# A nanobody against Nocardia pyrroloquinoline quinone biosynthesis protein D

The target is pyrroloquinoline quinone biosynthesis protein D from Nocardia, or possibly one domain of it: MTVSEASVPRLRAGVRLARDAARGDLALLPEGVVVLNDTAAAVLALCDGSSSVGRIVERLAAEYDGVRMTDVSELLERLARRRVVALDG

The starting binder is a nanobody of 119 residues: QVQLVESGGGLVQPGGSLRLSCAASGFTLNNYEMYWVRQAPGKGPEWLSHMTGKGGTAKYTDSVKGRFTISRDNAKNTLYLQMNSLKPDDTAVYYCVANKMFQLPKYYWGQGTQVTVSS

Computed backbone of the complex, before any changes:
Amino acid sequence: MTVSEASVPRLRAGVRLARDAARGDLALLPEGVVVLNDTAAAVLALCDGSSSVGRIVERLAAEYDGVRMTDVSELLERLARRRVVALDG
Amino acid sequence: QVQLVESGGGLVQPGGSLRLSCAASGFTLNNYEMYWVRQAPGKGPEWLSHMTGKGGTAKYTDSVKGRFTISRDNAKNTLYLQMNSLKPDDTAVYYCVANKMFQLPKYYWGQGTQVTVSS
Repeated sequence: MTVSEASVPRLRAGVRLARDAARGDLALLPEGVVVLNDTAAAVLALCDGSSSVGRIVERLAAEYDGVRMTDVSELLERLARRRVVALDG
Repeated sequence: QVQLVESGGGLVQPGGSLRLSCAASGFTLNNYEMYWVRQAPGKGPEWLSHMTGKGGTAKYTDSVKGRFTISRDNAKNTLYLQMNSLKPDDTAVYYCVANKMFQLPKYYWGQGTQVTVSS
């Protein structure tokens, strides 16, 4: 599935975001764990099933320099393949 | 293409100070999440400090909070770790570590610099 600026991501059922002292930010799935850095976790925190990727990029640009649509879209494609997010739209 | 080169390590007495530098090339610090990590013999890596976001927000693990300060100089593309009140337990190889913002972590590690705190 190709992610576009109109896509609307949400966390898949059973996925929880967590923070571990040793490993940092994590996405917890029933079958495993995905390690995140701060900025990947920030993207996932905005995946509420109501915000388009374009809107998410706008929000991130207020907090980070150099936010590109292509970086966020590529991250979301990887997270969808890992069953962390679902894309509506 | 991404390269990190640490320097500033050495032998220091307890209570002393050192400043570590990490010269980065092949990327701009602003686009990366930056870390200091240390590894003592026989122990796993300890992620000491983290800097990312606008203004370079800094975070620290409890063992170094108040004693160590992470900073960066964007004009020199260099990350620093100021280490004060050093203790023998701080003896380790110190690594500068980076990963690109908005990606699943792929960590780039420097070669490390040895810090030895001994009487």

The target's site runs from a strand carrying V34 and V35, through L36 and N37, into a helix beginning at D38 and T39. It also includes a hydrophobic patch around V43, L60 and L75, and an acidic stretch where E63 leads into the loop from Y64 to V67.

Every structure here is a prediction, and every effect on binding is computed from those models rather than measured. Numbering is sequential along each chain, with no antibody scheme applied. Each variant is built on and compared with the reference, the best design so far.

## CDR3 and its neighbors

Suppose we introduce Y35F and K100Y into the binder: what happens to binding? It is predicted to decrease sharply. In the reference, Y35 in CDR1 only grazes target N37, while K100 in CDR3 hydrogen-bonds to N37 through its backbone and lies near the like charge of target R68. The variant cannot be placed reliably on the target, so its contacts offer no explanation, and neither mutation can be blamed alone. Both are discarded.

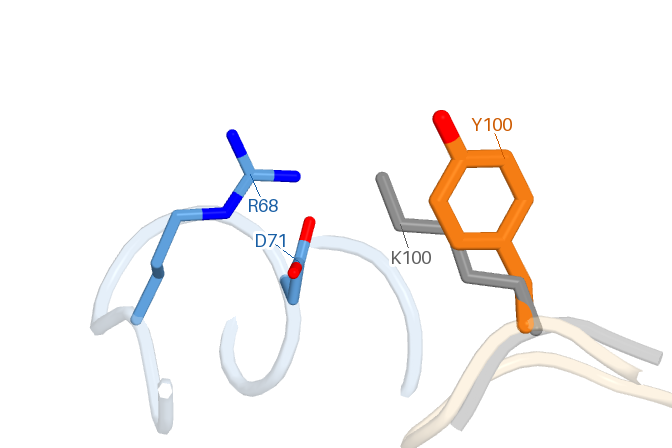
K100Y beside target R68 and D71, with the old side chain in gray, the new one in orange and the target in blue. Throughout, dashed lines are the polar contacts of just the one model drawn; the text goes by what most predictions agree on, which may be fewer bonds.

Is binding gained or reduced with K106E? Neither; the prediction is essentially unchanged. This CDR3 position makes no lasting contact with the target as lysine or glutamate, which probably explains why reversing its charge matters so little. K106 stays.

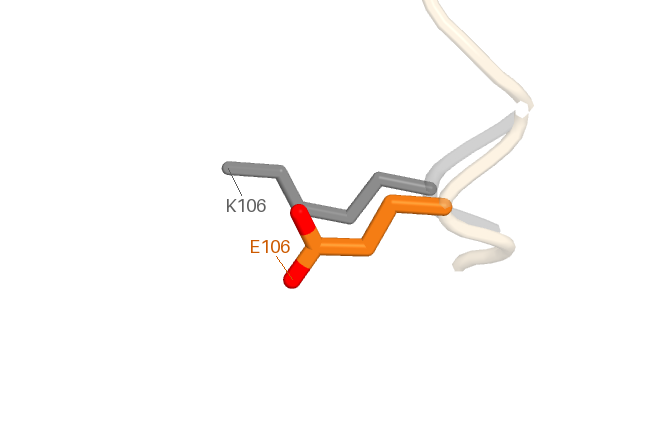
K106E, with no target residue near enough to draw.

Can anyone tell me whether K59N with F102S improves affinity? No, predicted affinity drops steeply. K59 in CDR2 forms a salt bridge with target D38, and F102 in CDR3 nestles among target T39, V43, L60, Y64 and V67. The variant has no trustworthy bound arrangement. Losing the charge pair, the large hydrophobic ring or both could be responsible, and we keep the reference.

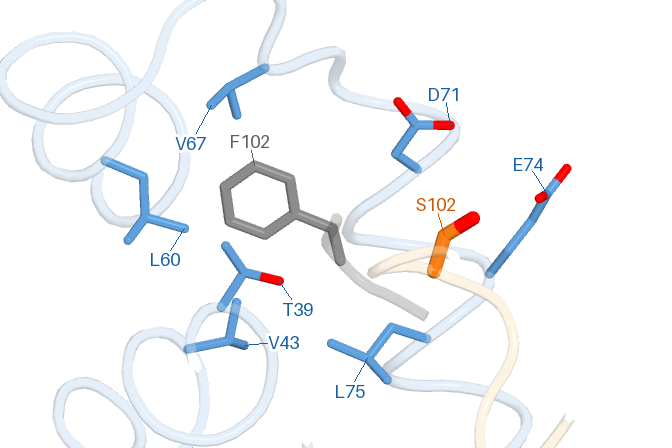
F102S among target residues including T39, V43, L60 and V67.

How about L104Y: good idea or bad? Bad, by the prediction; binding drops. The CDR3 leucine rests against target L75, whereas tyrosine lies against target V34, R78 and L79 and hydrogen-bonds to the R78 backbone. Elsewhere, binder K100 gains a salt bridge to target D71, but binder E33 loses its hydrogen bond to target N37. The larger ring may shift how the binder sits, at a cost its new contacts do not repay. L104 stays.

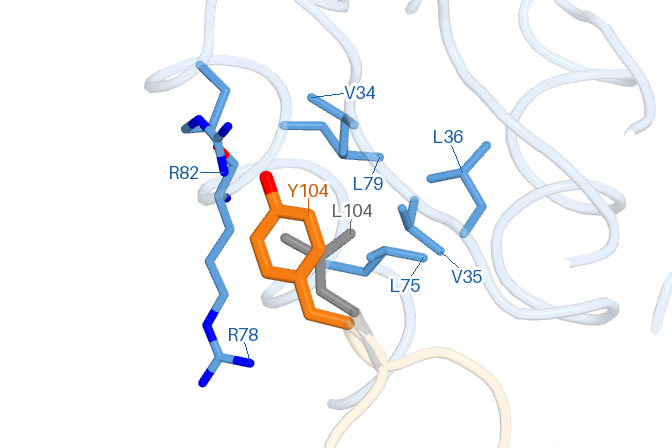
L104Y with target V34, L75, R78 and L79.

## CDR1 and CDR2 along the acidic stretch

Which direction does binding move with N31T? Upward, in the model, and this variant becomes the reference. N31 in CDR1 brushes target D65, while threonine has no persistent partner on the target. Binder T52 also loses its packing against target D38. These contacts do not explain the gain.

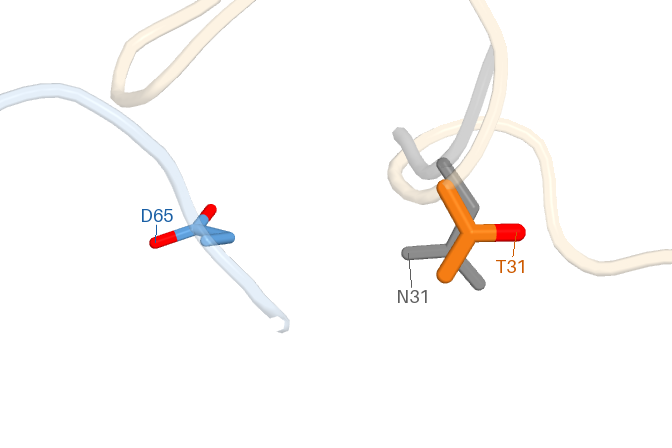
N31T near target D65.

If we now make T52F, what happens to binding? Predicted binding decreases. T52 in CDR2 only skims target T39 and Y64, whereas phenylalanine presses against target D38 and Y64. A bulky nonpolar ring may be a poor neighbor for an aspartate, which prefers water or a polar partner. The mutation is dropped.

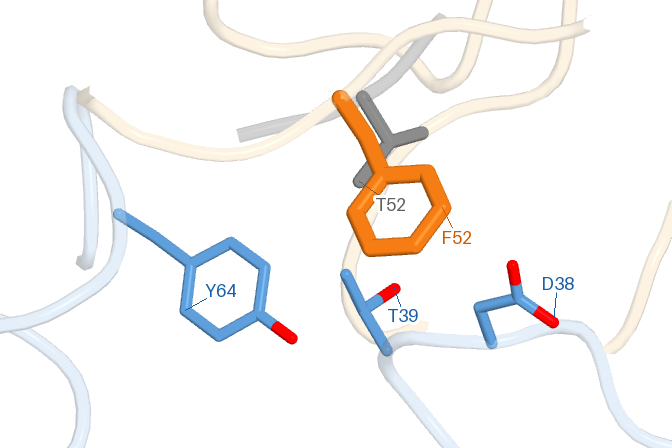
T52F with target D38, T39 and Y64.

Do we gain or lose binding with G55R? We gain, according to the prediction, and R55 is carried forward. The CDR2 glycine has no regular contact, while arginine reaches the backbone of target A62 with a hydrogen bond. Having a side chain near the end of this target helix may help, though this variant cannot tell us whether the charge matters.

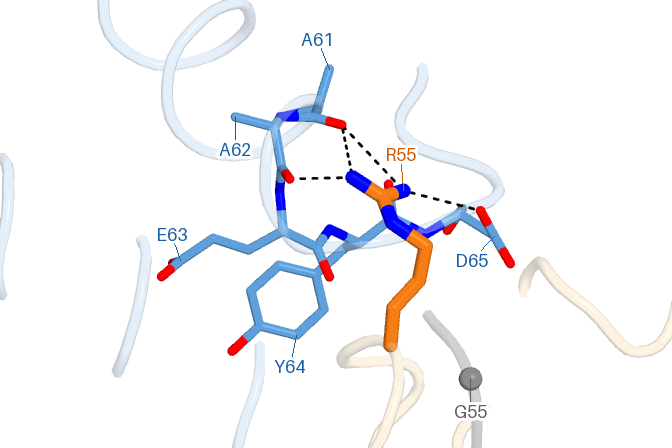
G55R beside the target stretch from A61 to D65.

## The flanks of the site and the Y64 loop

Would you say that L104T improves affinity? No, computed affinity is steady. Threonine gives up the leucine's contact with target L75 and only lightly meets target V34, V35, L36 and R82. Binder F102 picks up L75 while losing target Y64, and binder G53 and R72 gain a backbone hydrogen bond and a salt bridge, respectively, with target D65. These adjustments may offset the loss. The reference keeps leucine.

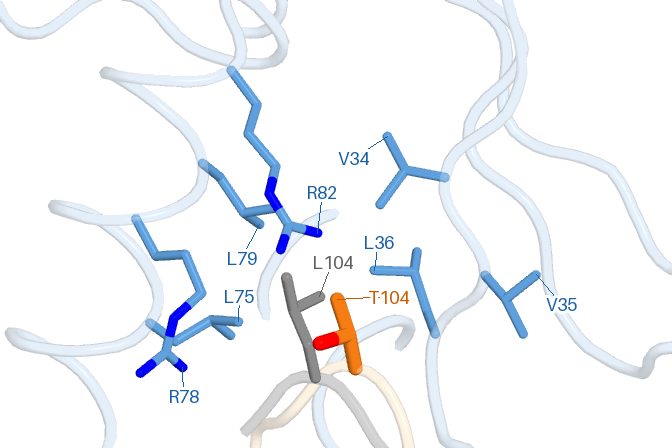
L104T with target V34, V35, L36, L75 and R82.

And R55F, a good idea or a bad one? Neither, really; modelled binding holds steady. The hydrogen bond to the target's A62 backbone disappears, and phenylalanine makes only glancing contact with target A62 and E63. Arginine's advantage over glycine therefore seems to require neither that bond nor the charge. Perhaps simply replacing a flexible glycine helps. R55 stays.

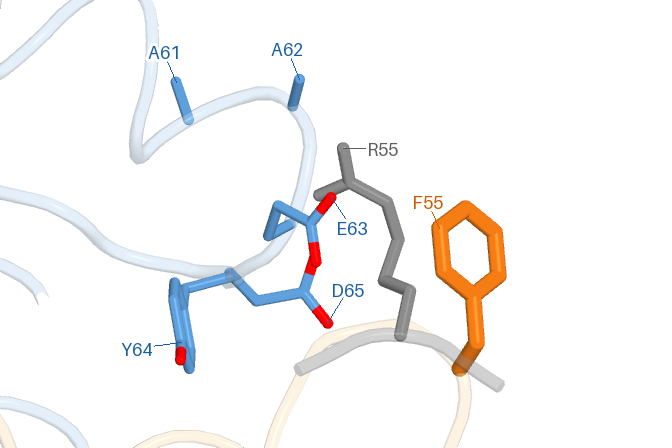
R55F near target A62, E63 and their neighbors.

Which way does binding go with T52V and M101Q together? Upward, the prediction says, and both enter the reference. Valine settles against target Y64, which threonine only skimmed. In CDR3, M101 lies against target T39 and Y64; glutamine keeps T39 and exchanges the Y64 contact for a hydrogen bond to the target's D65 backbone. Binder K54 also stops leaning on target E63. Valine may cover the tyrosine while glutamine satisfies a polar backbone group, but we cannot credit either separately.

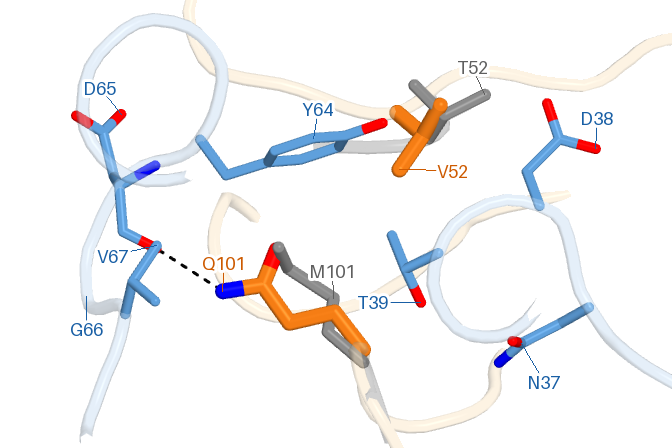
M101Q and T52V with target T39, Y64 and D65.

Say we introduce K54H: what becomes of binding? It is predicted to stay put. Both residues at this CDR2 position lie against target Y64 and D65 and make a backbone-to-backbone hydrogen bond with target E63. Histidine trades lysine's hydrogen bond to the target's A61 backbone for one to D65, apparently an even exchange. We keep K54.

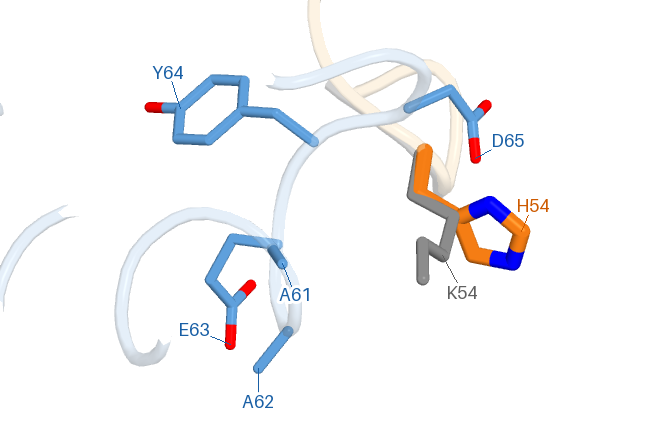
K54H with target A61, E63, Y64 and D65.

## Polar contacts across the site

Is binding strengthened or weakened by K100N? Weakened, in the model. In the current reference, K100 forms a salt bridge with target D71. Asparagine preserves the backbone hydrogen bond to target N37 but cannot supply the charge, a likely reason for the drop. Binder N99 also loses its packing against N37, while binder T31 gains contact with target D65. Lysine stays.

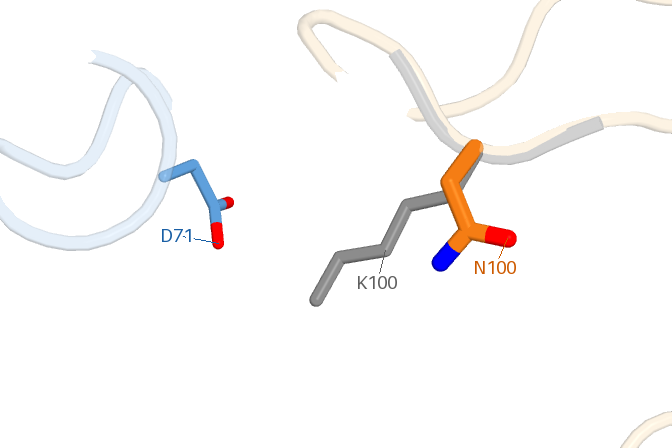
K100N beside target D71.

Could you tell me whether E33H improves affinity? No, expected affinity drops. E33 in CDR1 sits near the like charge of target D38, so replacing it might look attractive. But it also hydrogen-bonds to the backbone of target D38 and T39, at the start of a helix, where exposed NH groups typically welcome a carboxylate.

Histidine still hydrogen-bonds to target N37 and T39 but loses those backbone bonds, and binder N99, K100 and P105 all lose contacts with N37. The glutamate's fit to the helix probably outweighs the nearby repulsion, and E33 stays.

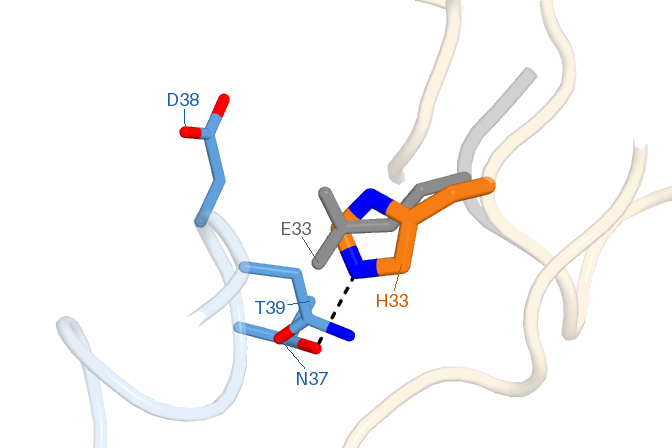
E33H with target N37, D38 and T39.

What about K54M: good move or bad? Neither; predicted binding holds. Methionine keeps the backbone pairing with target E63 and lies along target E63, Y64 and D65. The hydrogen bond to target A61 goes, as does the one from binder K100 to target N37. As with histidine, backbone pairing and packing seem to matter more here than charge. The reference is unchanged.

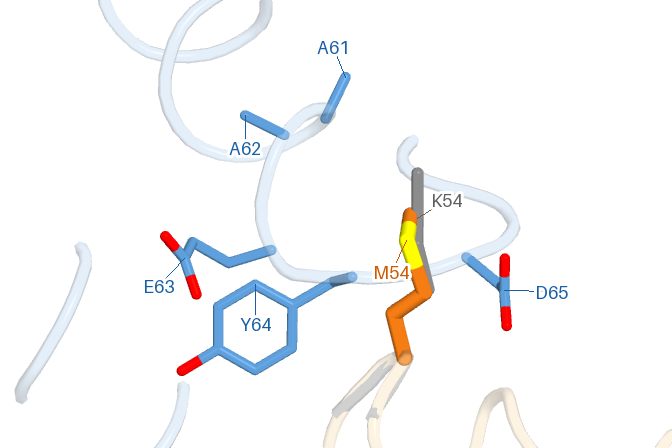
K54M alongside target A61 through D65.

## Around N37 and the hydrophobic patch

Where does binding move with Y35S? Nowhere; the prediction stays flat. The tyrosine's faint contact with target N37 vanishes with serine, and binder N99 loses its packing there too. The ring appears to contribute little to this interface, but removing it brings no gain, so Y35 remains.

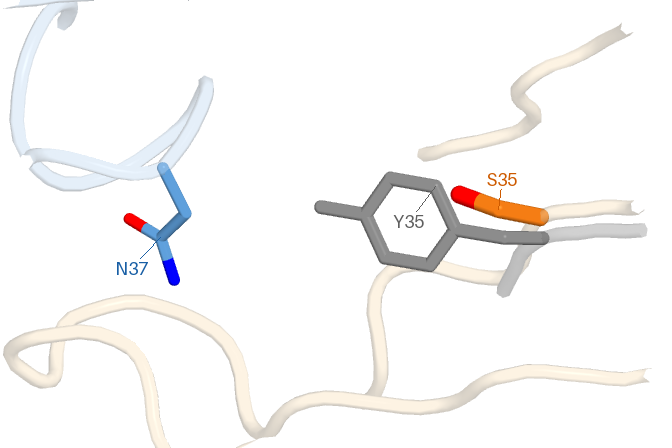
Y35S near target N37.

If we combine F102V and L104T, what happens to binding? It is predicted to decrease, and neither mutation is kept. Valine retains the backbone hydrogen bond to target T39 and the contacts with target V43 and V67, but trades packing against T39, L60 and Y64 for target D71, V72 and L75. Threonine leaves L75 and just grazes target R78, and binder E33 loses its hydrogen bond to target N37. Because L104T alone is neutral on an earlier reference, suspicion falls on the missing ring, although the combination may matter.

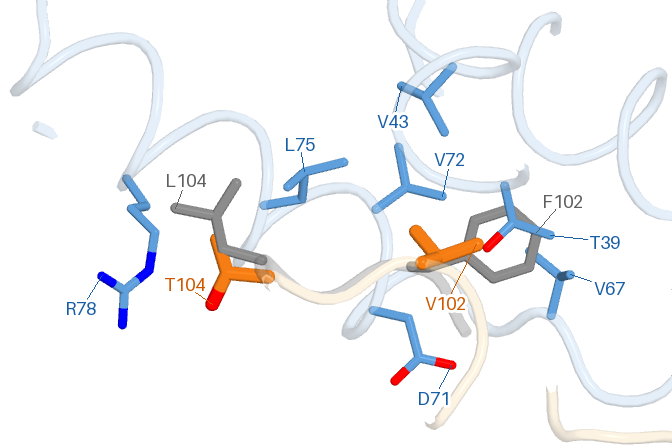
F102V and L104T with target T39, V43, V67, L75 and R78.

## The whole interface

The best design carries N31T, T52V, G55R and M101Q. Its interface is modelled with confidence, and it is predicted to bind far better than the starting nanobody.

Its sequence is: QVQLVESGGGLVQPGGSLRLSCAASGFTLNTYEMYWVRQAPGKGPEWLSHMVGKRGTAKYTDSVKGRFTISRDNAKNTLYLQMNSLKPDDTAVYYCVANKQFQLPKYYWGQGTQVTVSS

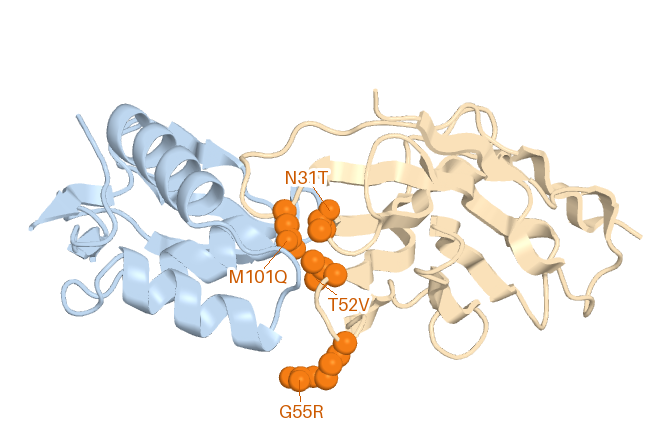
The final complex, with the target in pale blue, the binder in pale orange and the side chains that differ from the start as orange spheres.

So what does this target want from a binder? The predictions favor a glutamate at binder position 33, facing the start of the target's D38 helix, and a lysine at 100, within reach of target D71. They also appear to favor a large hydrophobic ring at 102, against target V43, L60, Y64 and V67, though that evidence comes only from paired mutations. The salt bridge from binder K59 to target D38 persists but is never tested alone.

Along the acidic stretch, the predictions favor threonine at binder position 31, valine at 52 together with glutamine at 101, and arginine or phenylalanine in place of glycine at 55. Position 54 accepts lysine, histidine or methionine, each preserving the backbone pairing with target E63.

They disfavor phenylalanine at binder position 52 and tyrosine at 104, despite the new contacts those rings make, along with substitutions that give up the backbone hydrogen bonds made by E33 or the charge of K100.